# Arginines, Aromatics and a Methionine Groove: Editing a Nanobody against an LprI-like Domain

## The surface and the reference

The target is a lysozyme inhibitor LprI-like N-terminal domain-containing protein from Asticcacaulis. The nanobody covers a largely helical face of it. Methionines (Met33, Met96, Met99) and Val100 make much of this face greasy, while Asp40 and Glu87 supply negative charge. Loop residues Cys24, Met28, Thr29, Pro90 and Asn91 line its edges.

Target sequence: MLRYLTLAIIVFSASEAAAQSPDCVNAMTQADMNICADRDYARADAELNRIYKQVRETLKPDAKATQLLITAQRQWIGFRDATCGLEAYPNTGGSMYGMVLTTCKTGLTDARTKDLTGILER

Starting nanobody, the first reference: QVQLQESGGGLVQAGGSLRLSCKASGITSSILFTTWYRQAPGKERELVALIFSNGRRMTVDSVKGRFTISRDNVQNTVYLEMNNLKPEDTAVYYCNARLRFSIDTYWGQGTQVTVSS

Folding the sequences together gives this model.
């Protein structure tokens, strides 16, 4: 029994050259479009979470209203994921899938933030 | 019923410019994205450019810096501005539109672009 384990450690040092920030307003490469879509979603998600926390604080003295909000948000997450899964479905396995999915989620997230902001306004 | 109509094709000398239009009619819901393809004789159809409803756009490397895609939301028209045209850009150009929350896409009948030396 001769087993030589010559471990060639292939270290893939991806040289993460600091990528120039893409111009998300003008024409861009396909890779830039993906970066911009992810950035938009990160912004929208952060704003929704910020507004959701403010609504939670506003409702905090009312345990029933708080539970209704938590339930509604959980169900809305399921709605977002299923709705955007349907929109992106024709692009499954293709290069446009991620952008279509993420752009859809951003739009629904912005709309949800607007709805929750309405709870804060008098 | 959604219909797409391409226009603006024609014969042009190398180094010239054309603007293609893709006008949509019968729209009952929002367009998610519009794409320009081209097909040269004996070749497969290839992606040229696309534009999303949020205004984001892309062009393939072979036409980057020469072609620009844009949208007029009032007219429901997508444009492809083609500058510094080369003989290799000779093809039938097709637009394709995908509606939001639809599994279907819609094609125009195509417009011929011929670039002579």
């Amino acid at each position: 029994m001769l087993r030589y384990l010559t471990l060639a450690i292939i270290v893939f040092s991806a040289s993460e050259a600091a990528a120039q920030s893409p111009d998300c307003v003008n024409a861009m490469t396909q890779a830039d479009m993906n970066i911009c879509a992810d950035r938009d979603y990160a912004r929208a998600d952060a704003e929704l979470n910020r507004i959701y926390k403010q609504v939670r604080e506003t409702l905090k003295p009312d345990a029933k209203a708080t539970q209704l909000l938590i339930t509604a948000q959980r169900q809305w997450i399921g709605f977002r994921d299923a709705t955007c899964g349907l929109e992106a479905y024709p692009n499954t396995g293709g290069s446009m899938y991620g952008m279509v999915l993420t752009t859809c989620k951003t739009g629904l997230t912005d709309a949800r933030t607007k709805d929750l902001t309405g709870i804060l306004e008098r | 019923q959604v219909q797409l109509q391409e226009s603006g094709g024609g014969l042009v000398q190398a180094g010239g410019s054309l603007r293609l239009s893709c006008k949509a009619s019968g729209i009952t819901s929002s367009i998610l994205f519009t794409t320009w393809y081209r097909q040269a004789p004996g070749k497969e159809r290839e992606l040229v450019a696309l534009i999303f409803s949020n205004g984001r756009r892309m062009t393939v490397d072979s036409v980057k810096g020469r072609f620009t895609i844009s949208r007029d939301n009032v007219q429901n028209t997508v444009y492809l501005e083609m500058n510094n045209l080369k003989p290799e850009d000779t093809a039938v150009y097709y637009c394709n539109a995908r509606l939001r929350f639809s599994i279907d896409t819609y094609w125009g009948q195509g417009t011929q672009v011929t670039v002579s030396s």

Residues are numbered sequentially along each chain, not by an antibody scheme. Structures and binding effects alike are computed, not measured, and any of them may be mistaken.

In the starting model, CDR2 lies over the methionines, with Arg56 reaching Asp40. CDR1 and CDR3 meet around Glu87, and CDR3 extends to Pro90 and Asn91. Each mutant below is compared with the reference of the moment, which changes only when a mutant is predicted to bind better.

## Arg56→Asn

Arg56, in CDR2, forms a salt bridge with target Asp40, hydrogen-bonds to the backbone of Cys24, and packs against Met28, Met33 and Cys36. The edit installs a shorter, uncharged amide.

Binding to the target under Arg56→Asn is predicted to be impaired, and the reference stands. The model gives no reliable placement for Asn56, so its contacts cannot be read. A likely reason is that asparagine, lacking a charge, cannot replace the salt bridge to Asp40 in this background.

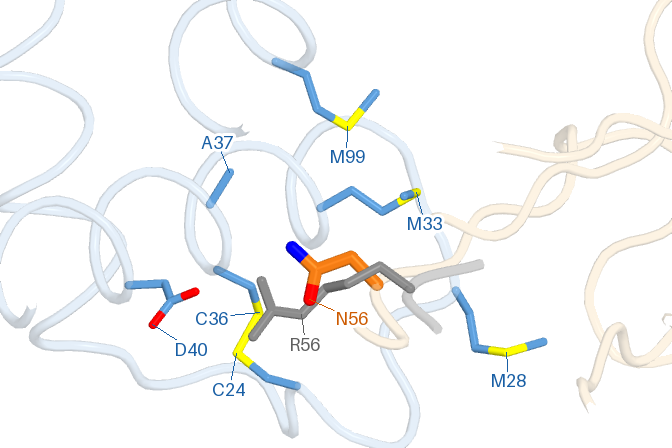
Close-up of Arg56→Asn, with the old side chain in gray, the new one in orange, and target residues including Met33, Cys36 and Asp40 in blue. Here and below, any dashes link polar atoms that lie close in one sampled model; a bond that most other predictions lack is treated as absent in the text.

## Phe101→Gln

Phe101, in CDR3, packs against target Thr83 and Glu87. The edit replaces its aromatic ring with a polar amide.

The interaction between the target and the Phe101→Gln variant suffers, according to the prediction, and the reference is unchanged. Gln101 has no dependable modelled position. The loss probably reflects the exchange of a nonpolar side chain for a polar one.

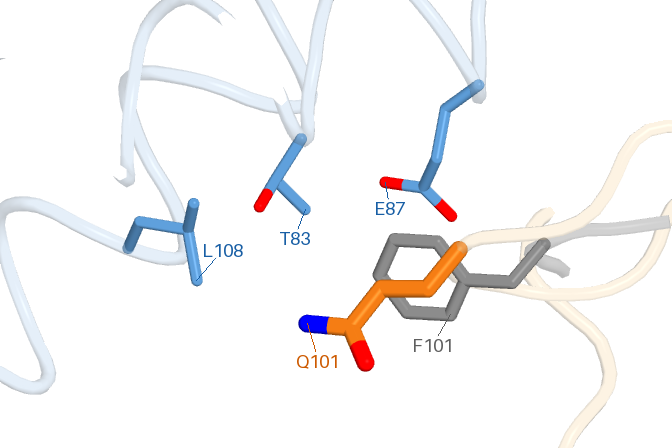
Close-up of Phe101→Gln with target residues Thr83, Glu87 and Leu108.

## Arg57→Phe

Arg57, in CDR2, packs on target Asn26 and shares a backbone-to-backbone hydrogen bond with Met28. The edit removes a positive charge and adds an aromatic ring.

The sequence containing Arg57→Phe is predicted to bind the target with about the same tightness, so the edit is not carried forward. Phe57 packs on Asn26 and Ala27, but the hydrogen bond to Met28 is no longer seen. The charge of Arg57 seems to matter little, perhaps because it pairs with no acidic residue here.

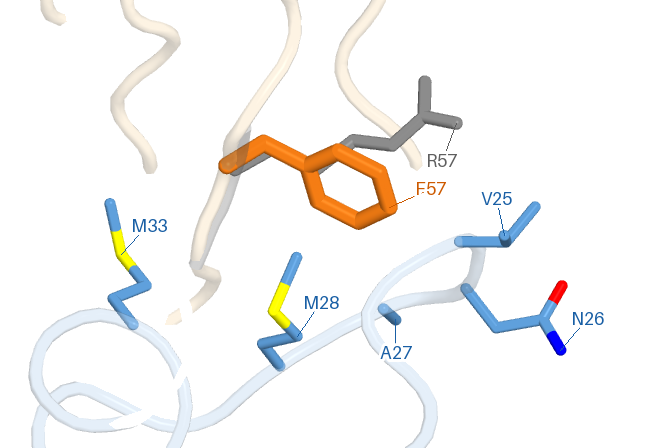
Close-up of Arg57→Phe with target residues Asn26, Ala27 and Met28 among those drawn.

## Leu32→Phe

Leu32, in CDR1, packs on target Glu87 alone. The edit exchanges a branched aliphatic side chain for a larger aromatic one.

Bottom line on Leu32→Phe: improved binding is predicted, and Phe32 enters the reference. The new ring packs on Glu87, Thr103 and Cys104. Nearby, the binder's Phe33 now packs on Val100, and its Arg98 gains a salt bridge with Glu87. The bulkier side chain plausibly helps by covering more of the target.

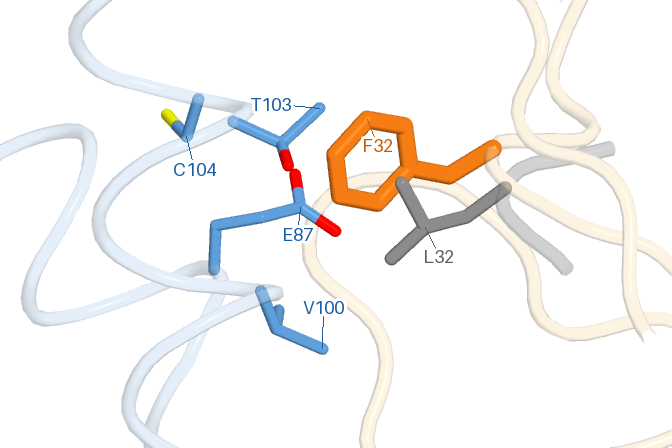
Close-up of Leu32→Phe with target residues Glu87, Val100, Thr103 and Cys104.

## Phe32→Gly + Leu99→Ile + Arg100→Tyr

This mutant changes CDR1 and CDR3 together. Phe32 packs on target Glu87, Thr103 and Cys104; Leu99 only grazes Glu87; Arg100 forms a salt bridge with Glu87.

The triple mutation is predicted to compromise affinity for the target severely, and none of its edits is kept. No replacement residue is placed reliably. Glycine has no side chain with which to restore the packing of Phe32, a probable contributor, but the three effects cannot be separated.

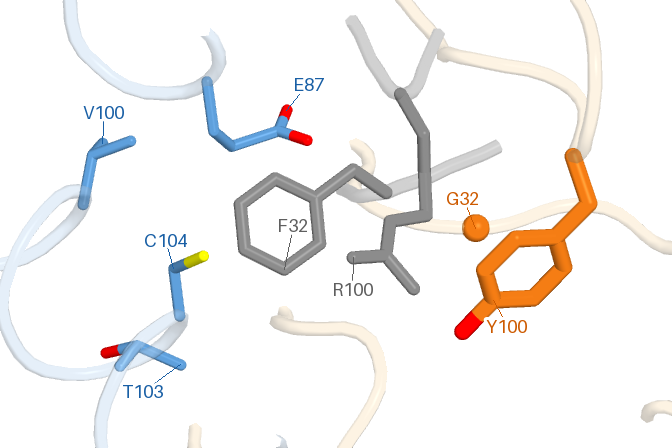
Close-up of Phe32→Gly and Arg100→Tyr, the variant laid onto the earlier design's pose, with target residues Glu87, Val100, Thr103 and Cys104.

## Phe101→Ile

In the current reference, Phe101 packs on target Thr83, and its backbone hydrogen-bonds to Glu87. The edit keeps the side chain nonpolar but removes the ring.

Binding to the target under Phe101→Ile is predicted to be improved, and Ile101 joins the reference. The backbone hydrogen bond persists, while the packing on Thr83 and the salt bridge between the binder's Arg98 and Glu87 disappear. Arg57 gains packing on Ala27. These contacts do not explain the gain.

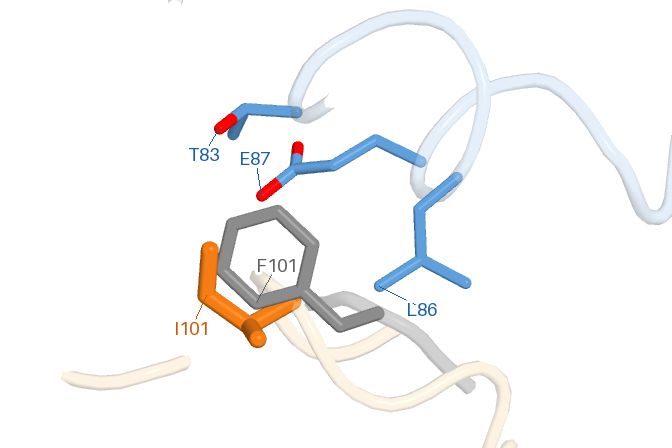
Close-up of Phe101→Ile with target residues Thr83, Leu86 and Glu87.

## Asn54→Leu + Arg56→Asp + Ile101→Val

Asn54, in CDR2, lightly touches target Thr103. Arg56 holds its salt bridge with Asp40, its hydrogen bond to the Cys24 backbone, and packing on Cys24 and Met33. Ile101 contributes a backbone hydrogen bond to Glu87.

The interaction between the target and this triple variant is predicted to suffer greatly, leaving the reference as it was. None of the new residues has a trustworthy placement. Aspartate at position 56 would put negative charge near Asp40, a likely source of repulsion, although the individual contributions remain unknown.

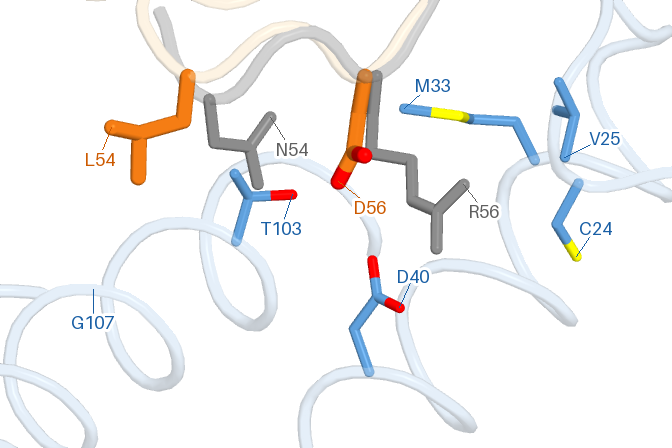
Close-up of Arg56→Asp and Asn54→Leu, the variant laid onto the earlier design's pose, with target residues including Cys24, Met33, Asp40 and Thr103.

## Arg98→Lys

Arg98, in CDR3, hydrogen-bonds to the backbone of target Glu87 and to Asn91, and packs on Pro90. The edit preserves its positive charge.

The sequence containing Arg98→Lys is predicted to bind the target more loosely, so Arg98 stays. Lys98 keeps the backbone hydrogen bond and the Pro90 packing and even gains a salt bridge with Glu87, while Ile101 now packs on Thr83. What disappears is the hydrogen bond to Asn91. Lysine has fewer hydrogen-bonding groups than arginine, which may account for the loss.

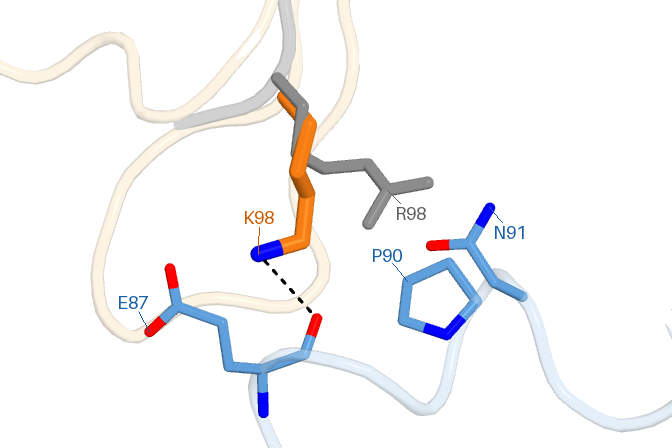
Close-up of Arg98→Lys with target residues Glu87, Pro90 and Asn91.

## Ile103→Pro

Ile103, in CDR3, packs on target Pro90. The edit substitutes a smaller, cyclic side chain.

Bottom line on Ile103→Pro: much poorer binding is predicted, and the edit is dropped. Pro103 makes only slight contact with Pro90. The reduced nonpolar bulk is a plausible cause.

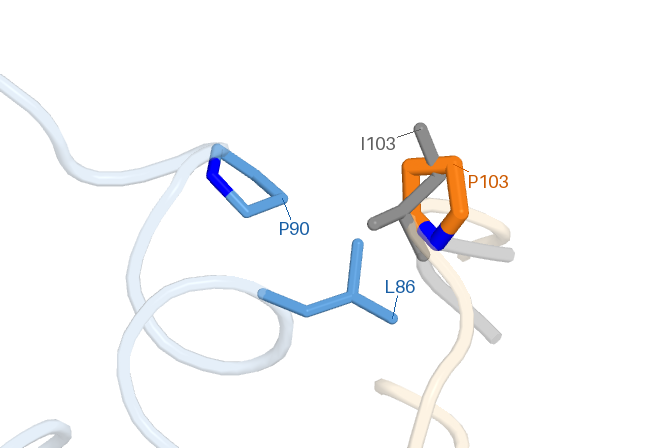
Close-up of Ile103→Pro with target residues Leu86 and Pro90.

## Arg57→Met

Arg57 packs on target Ala27 in the current reference. The edit replaces it with a flexible, uncharged side chain.

The Arg57→Met mutation is predicted to spare affinity for the target, with little change either way, and the reference keeps Arg57. Met57 packs on Ala27 just as arginine does. This again suggests that the contact does not depend on charge.

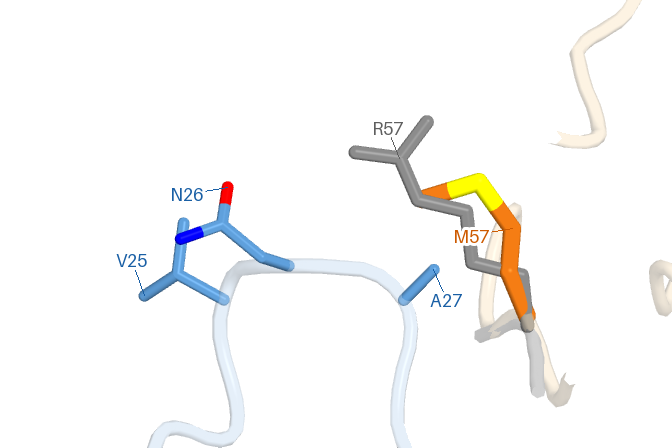
Close-up of Arg57→Met with target residues Val25, Asn26 and Ala27.

## Phe32→Leu

Phe32 packs on target Glu87, Thr103 and Cys104. The edit returns this position to its starting residue, now with Ile101 present.

Binding to the target under Phe32→Leu is predicted to be badly impaired, and Phe32 remains. Leu32 has no reliable modelled position. Leucine's smaller, non-aromatic side chain probably cannot cover the same surface.

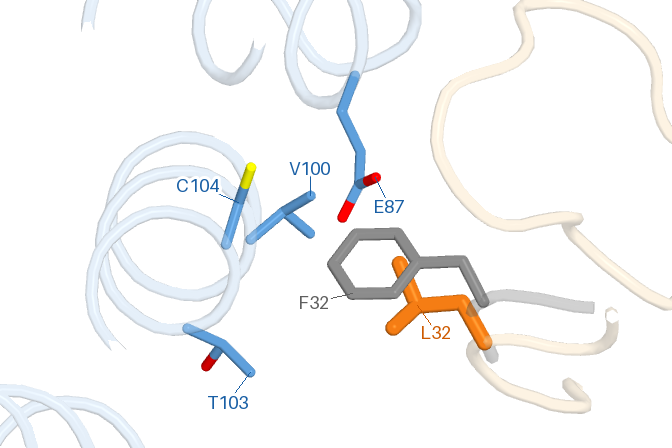
Close-up of Phe32→Leu with target residues Glu87, Val100, Thr103 and Cys104.

## Phe33→Tyr + Arg56→Leu + Ile101→Gly

Phe33, in CDR1, packs on target Val100. Arg56 retains its links to Asp40 and the Cys24 region, and Ile101 its backbone hydrogen bond to Glu87.

The interaction between the target and this combined variant is predicted to suffer, and no edit is adopted. Tyr33 packs on Met96 and Val100, Leu56 on Met33 and Ala37, and Gly101 keeps the backbone hydrogen bond. Elsewhere, the binder loses contacts from Leu50 to Met99, Met58 to Thr29 and Arg98 to Asn91. Leucine cannot form a salt bridge with Asp40, which may contribute, but no single edit can be blamed.

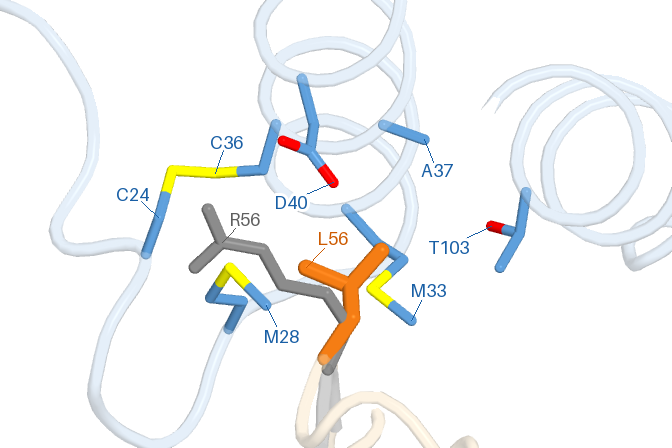
Close-up of Arg56→Leu with target residues including Met33, Ala37, Asp40 and Thr103.

## Leu50→Met + Arg56→Asn + Arg57→Phe

All three edits lie in CDR2. Leu50 packs on target Met96 and Met99; Arg56 holds the Asp40 salt bridge and contacts Cys24 and Met33; Arg57 packs on Ala27.

The sequence containing these edits is predicted to bind the target more tightly, and all three enter the reference. Met50 packs on Met96, Phe57 on Met33, and Asn56 hydrogen-bonds to Asp40 and Thr103. The binder's Asp61 gains a hydrogen bond to the Gln30 backbone, though contacts from Phe52, Met58 and Thr59 are lost. Asparagine's polar amide may partly compensate for the missing charge, but the gain belongs to the combination.

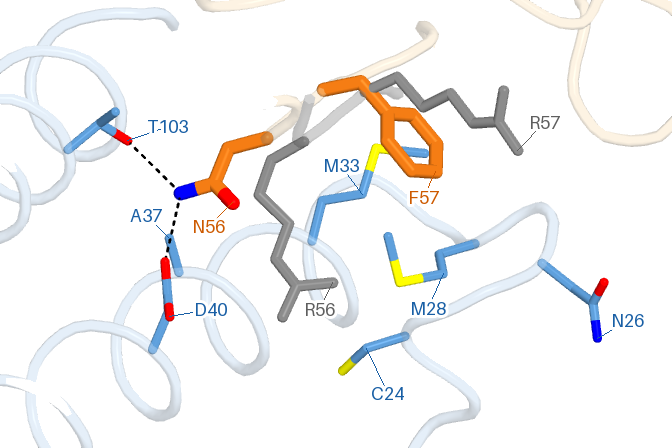
Close-up of Arg56→Asn and Arg57→Phe with target residues including Met33, Asp40 and Thr103.

## Arg100→Tyr

Arg100, in CDR3, now only skims target Glu87. The edit exchanges its charge for an aromatic ring with a hydroxyl group.

Bottom line on Arg100→Tyr: better binding is predicted, and Tyr100 is carried forward. It lightly touches Thr83, Glu87, Cys104 and Leu108. Phe32 regains packing on Glu87, and Arg98 its salt bridge there. An aromatic side chain may suit this mixed surface better, though its direct contacts are faint.

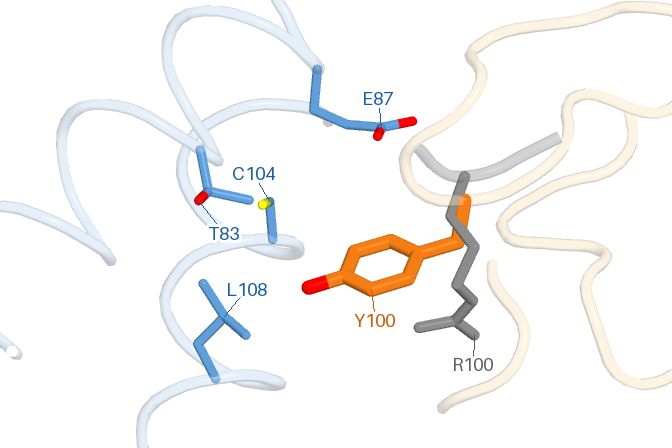
Close-up of Arg100→Tyr with target residues Thr83, Glu87, Cys104 and Leu108.

## Met50→Arg

Met50 packs on target Met96. The edit puts a positive charge at this nonpolar contact.

The Met50→Arg mutation is predicted to compromise affinity for the target heavily, and Met50 stays. Arg50 cannot be placed with confidence. Burying charge against a methionine is the probable cost.

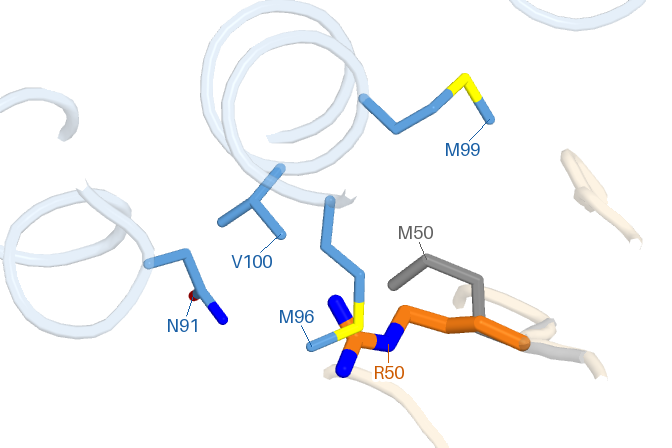
Close-up of Met50→Arg, the variant laid onto the earlier design's pose, with target residues Asn91, Met96, Met99 and Val100.

## Phe33→Tyr + Asn54→Gln + Asn56→Met

Phe33 packs on target Val100, Asn54 hydrogen-bonds to Asp40, and Asn56 hydrogen-bonds to and packs on Thr103.

Binding to the target under this triple mutant is predicted to be greatly impaired, and the reference is retained. None of the new residues is positioned reliably. Methionine cannot replace the side-chain hydrogen bonding of Asn56, a possible factor among three inseparable edits.

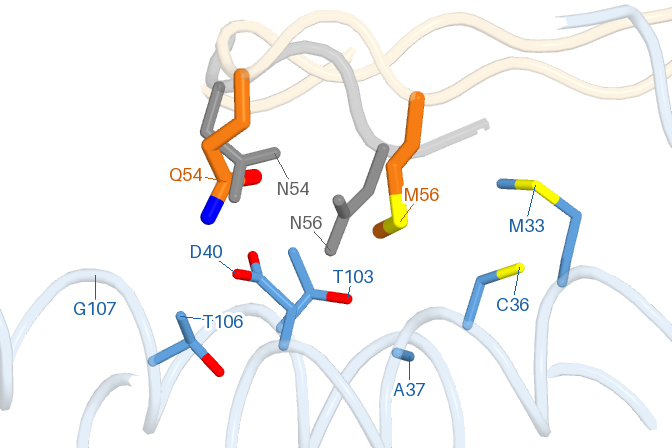
Close-up of Asn56→Met and Asn54→Gln with target residues including Asp40, Thr103 and Thr106.

## The final reference

The best design carries Leu32→Phe, Leu50→Met, Arg56→Asn, Arg57→Phe, Arg100→Tyr and Phe101→Ile. It is predicted to bind far better than the starting nanobody.

Final sequence: QVQLQESGGGLVQAGGSLRLSCKASGITSSIFFTTWYRQAPGKERELVAMIFSNGNFMTVDSVKGRFTISRDNVQNTVYLEMNNLKPEDTAVYYCNARLYISIDTYWGQGTQVTVSS

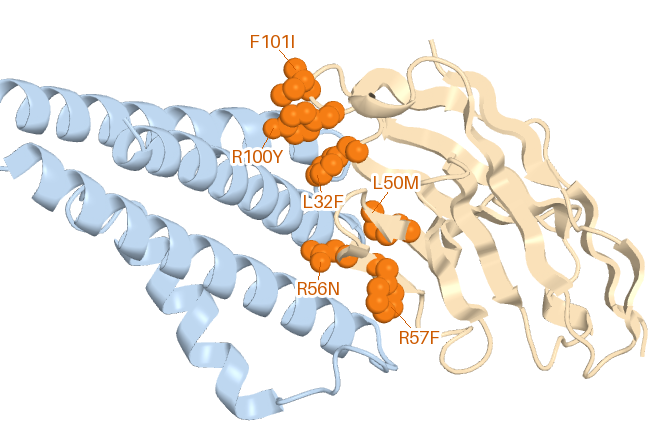
The whole final complex, with the target in pale blue, the binder in pale orange, and side chains that differ from the start as orange spheres.

## What this target wants from a binder

The predictions favor a large aromatic residue at binder position 32, against Glu87, Thr103 and Cys104; leucine there is disfavored in both direct comparisons. Position 50 favors a nonpolar side chain facing Met96, and arginine should be avoided. At 103, isoleucine is preferred to proline beside Pro90.

Position 98 favors arginine, whose contacts with Glu87 and Asn91 lysine only partly reproduces. Position 101 favors isoleucine over phenylalanine, and phenylalanine over glutamine; valine and glycine were tried only in combinations.

Position 56 depends on context. Arginine suits the original CDR2, while asparagine works alongside Met50 and Phe57. Aspartate, leucine and methionine appear only in unfavorable combinations, so their separate effects are unresolved. Position 57 is tolerant: phenylalanine and methionine each perform about as well as arginine. Tyrosine at 100 is favored in the later background, but does not rescue the mutant that also loses Phe32. The evidence on changing Phe33 or Asn54 is likewise confounded, so keeping both is the cautious choice.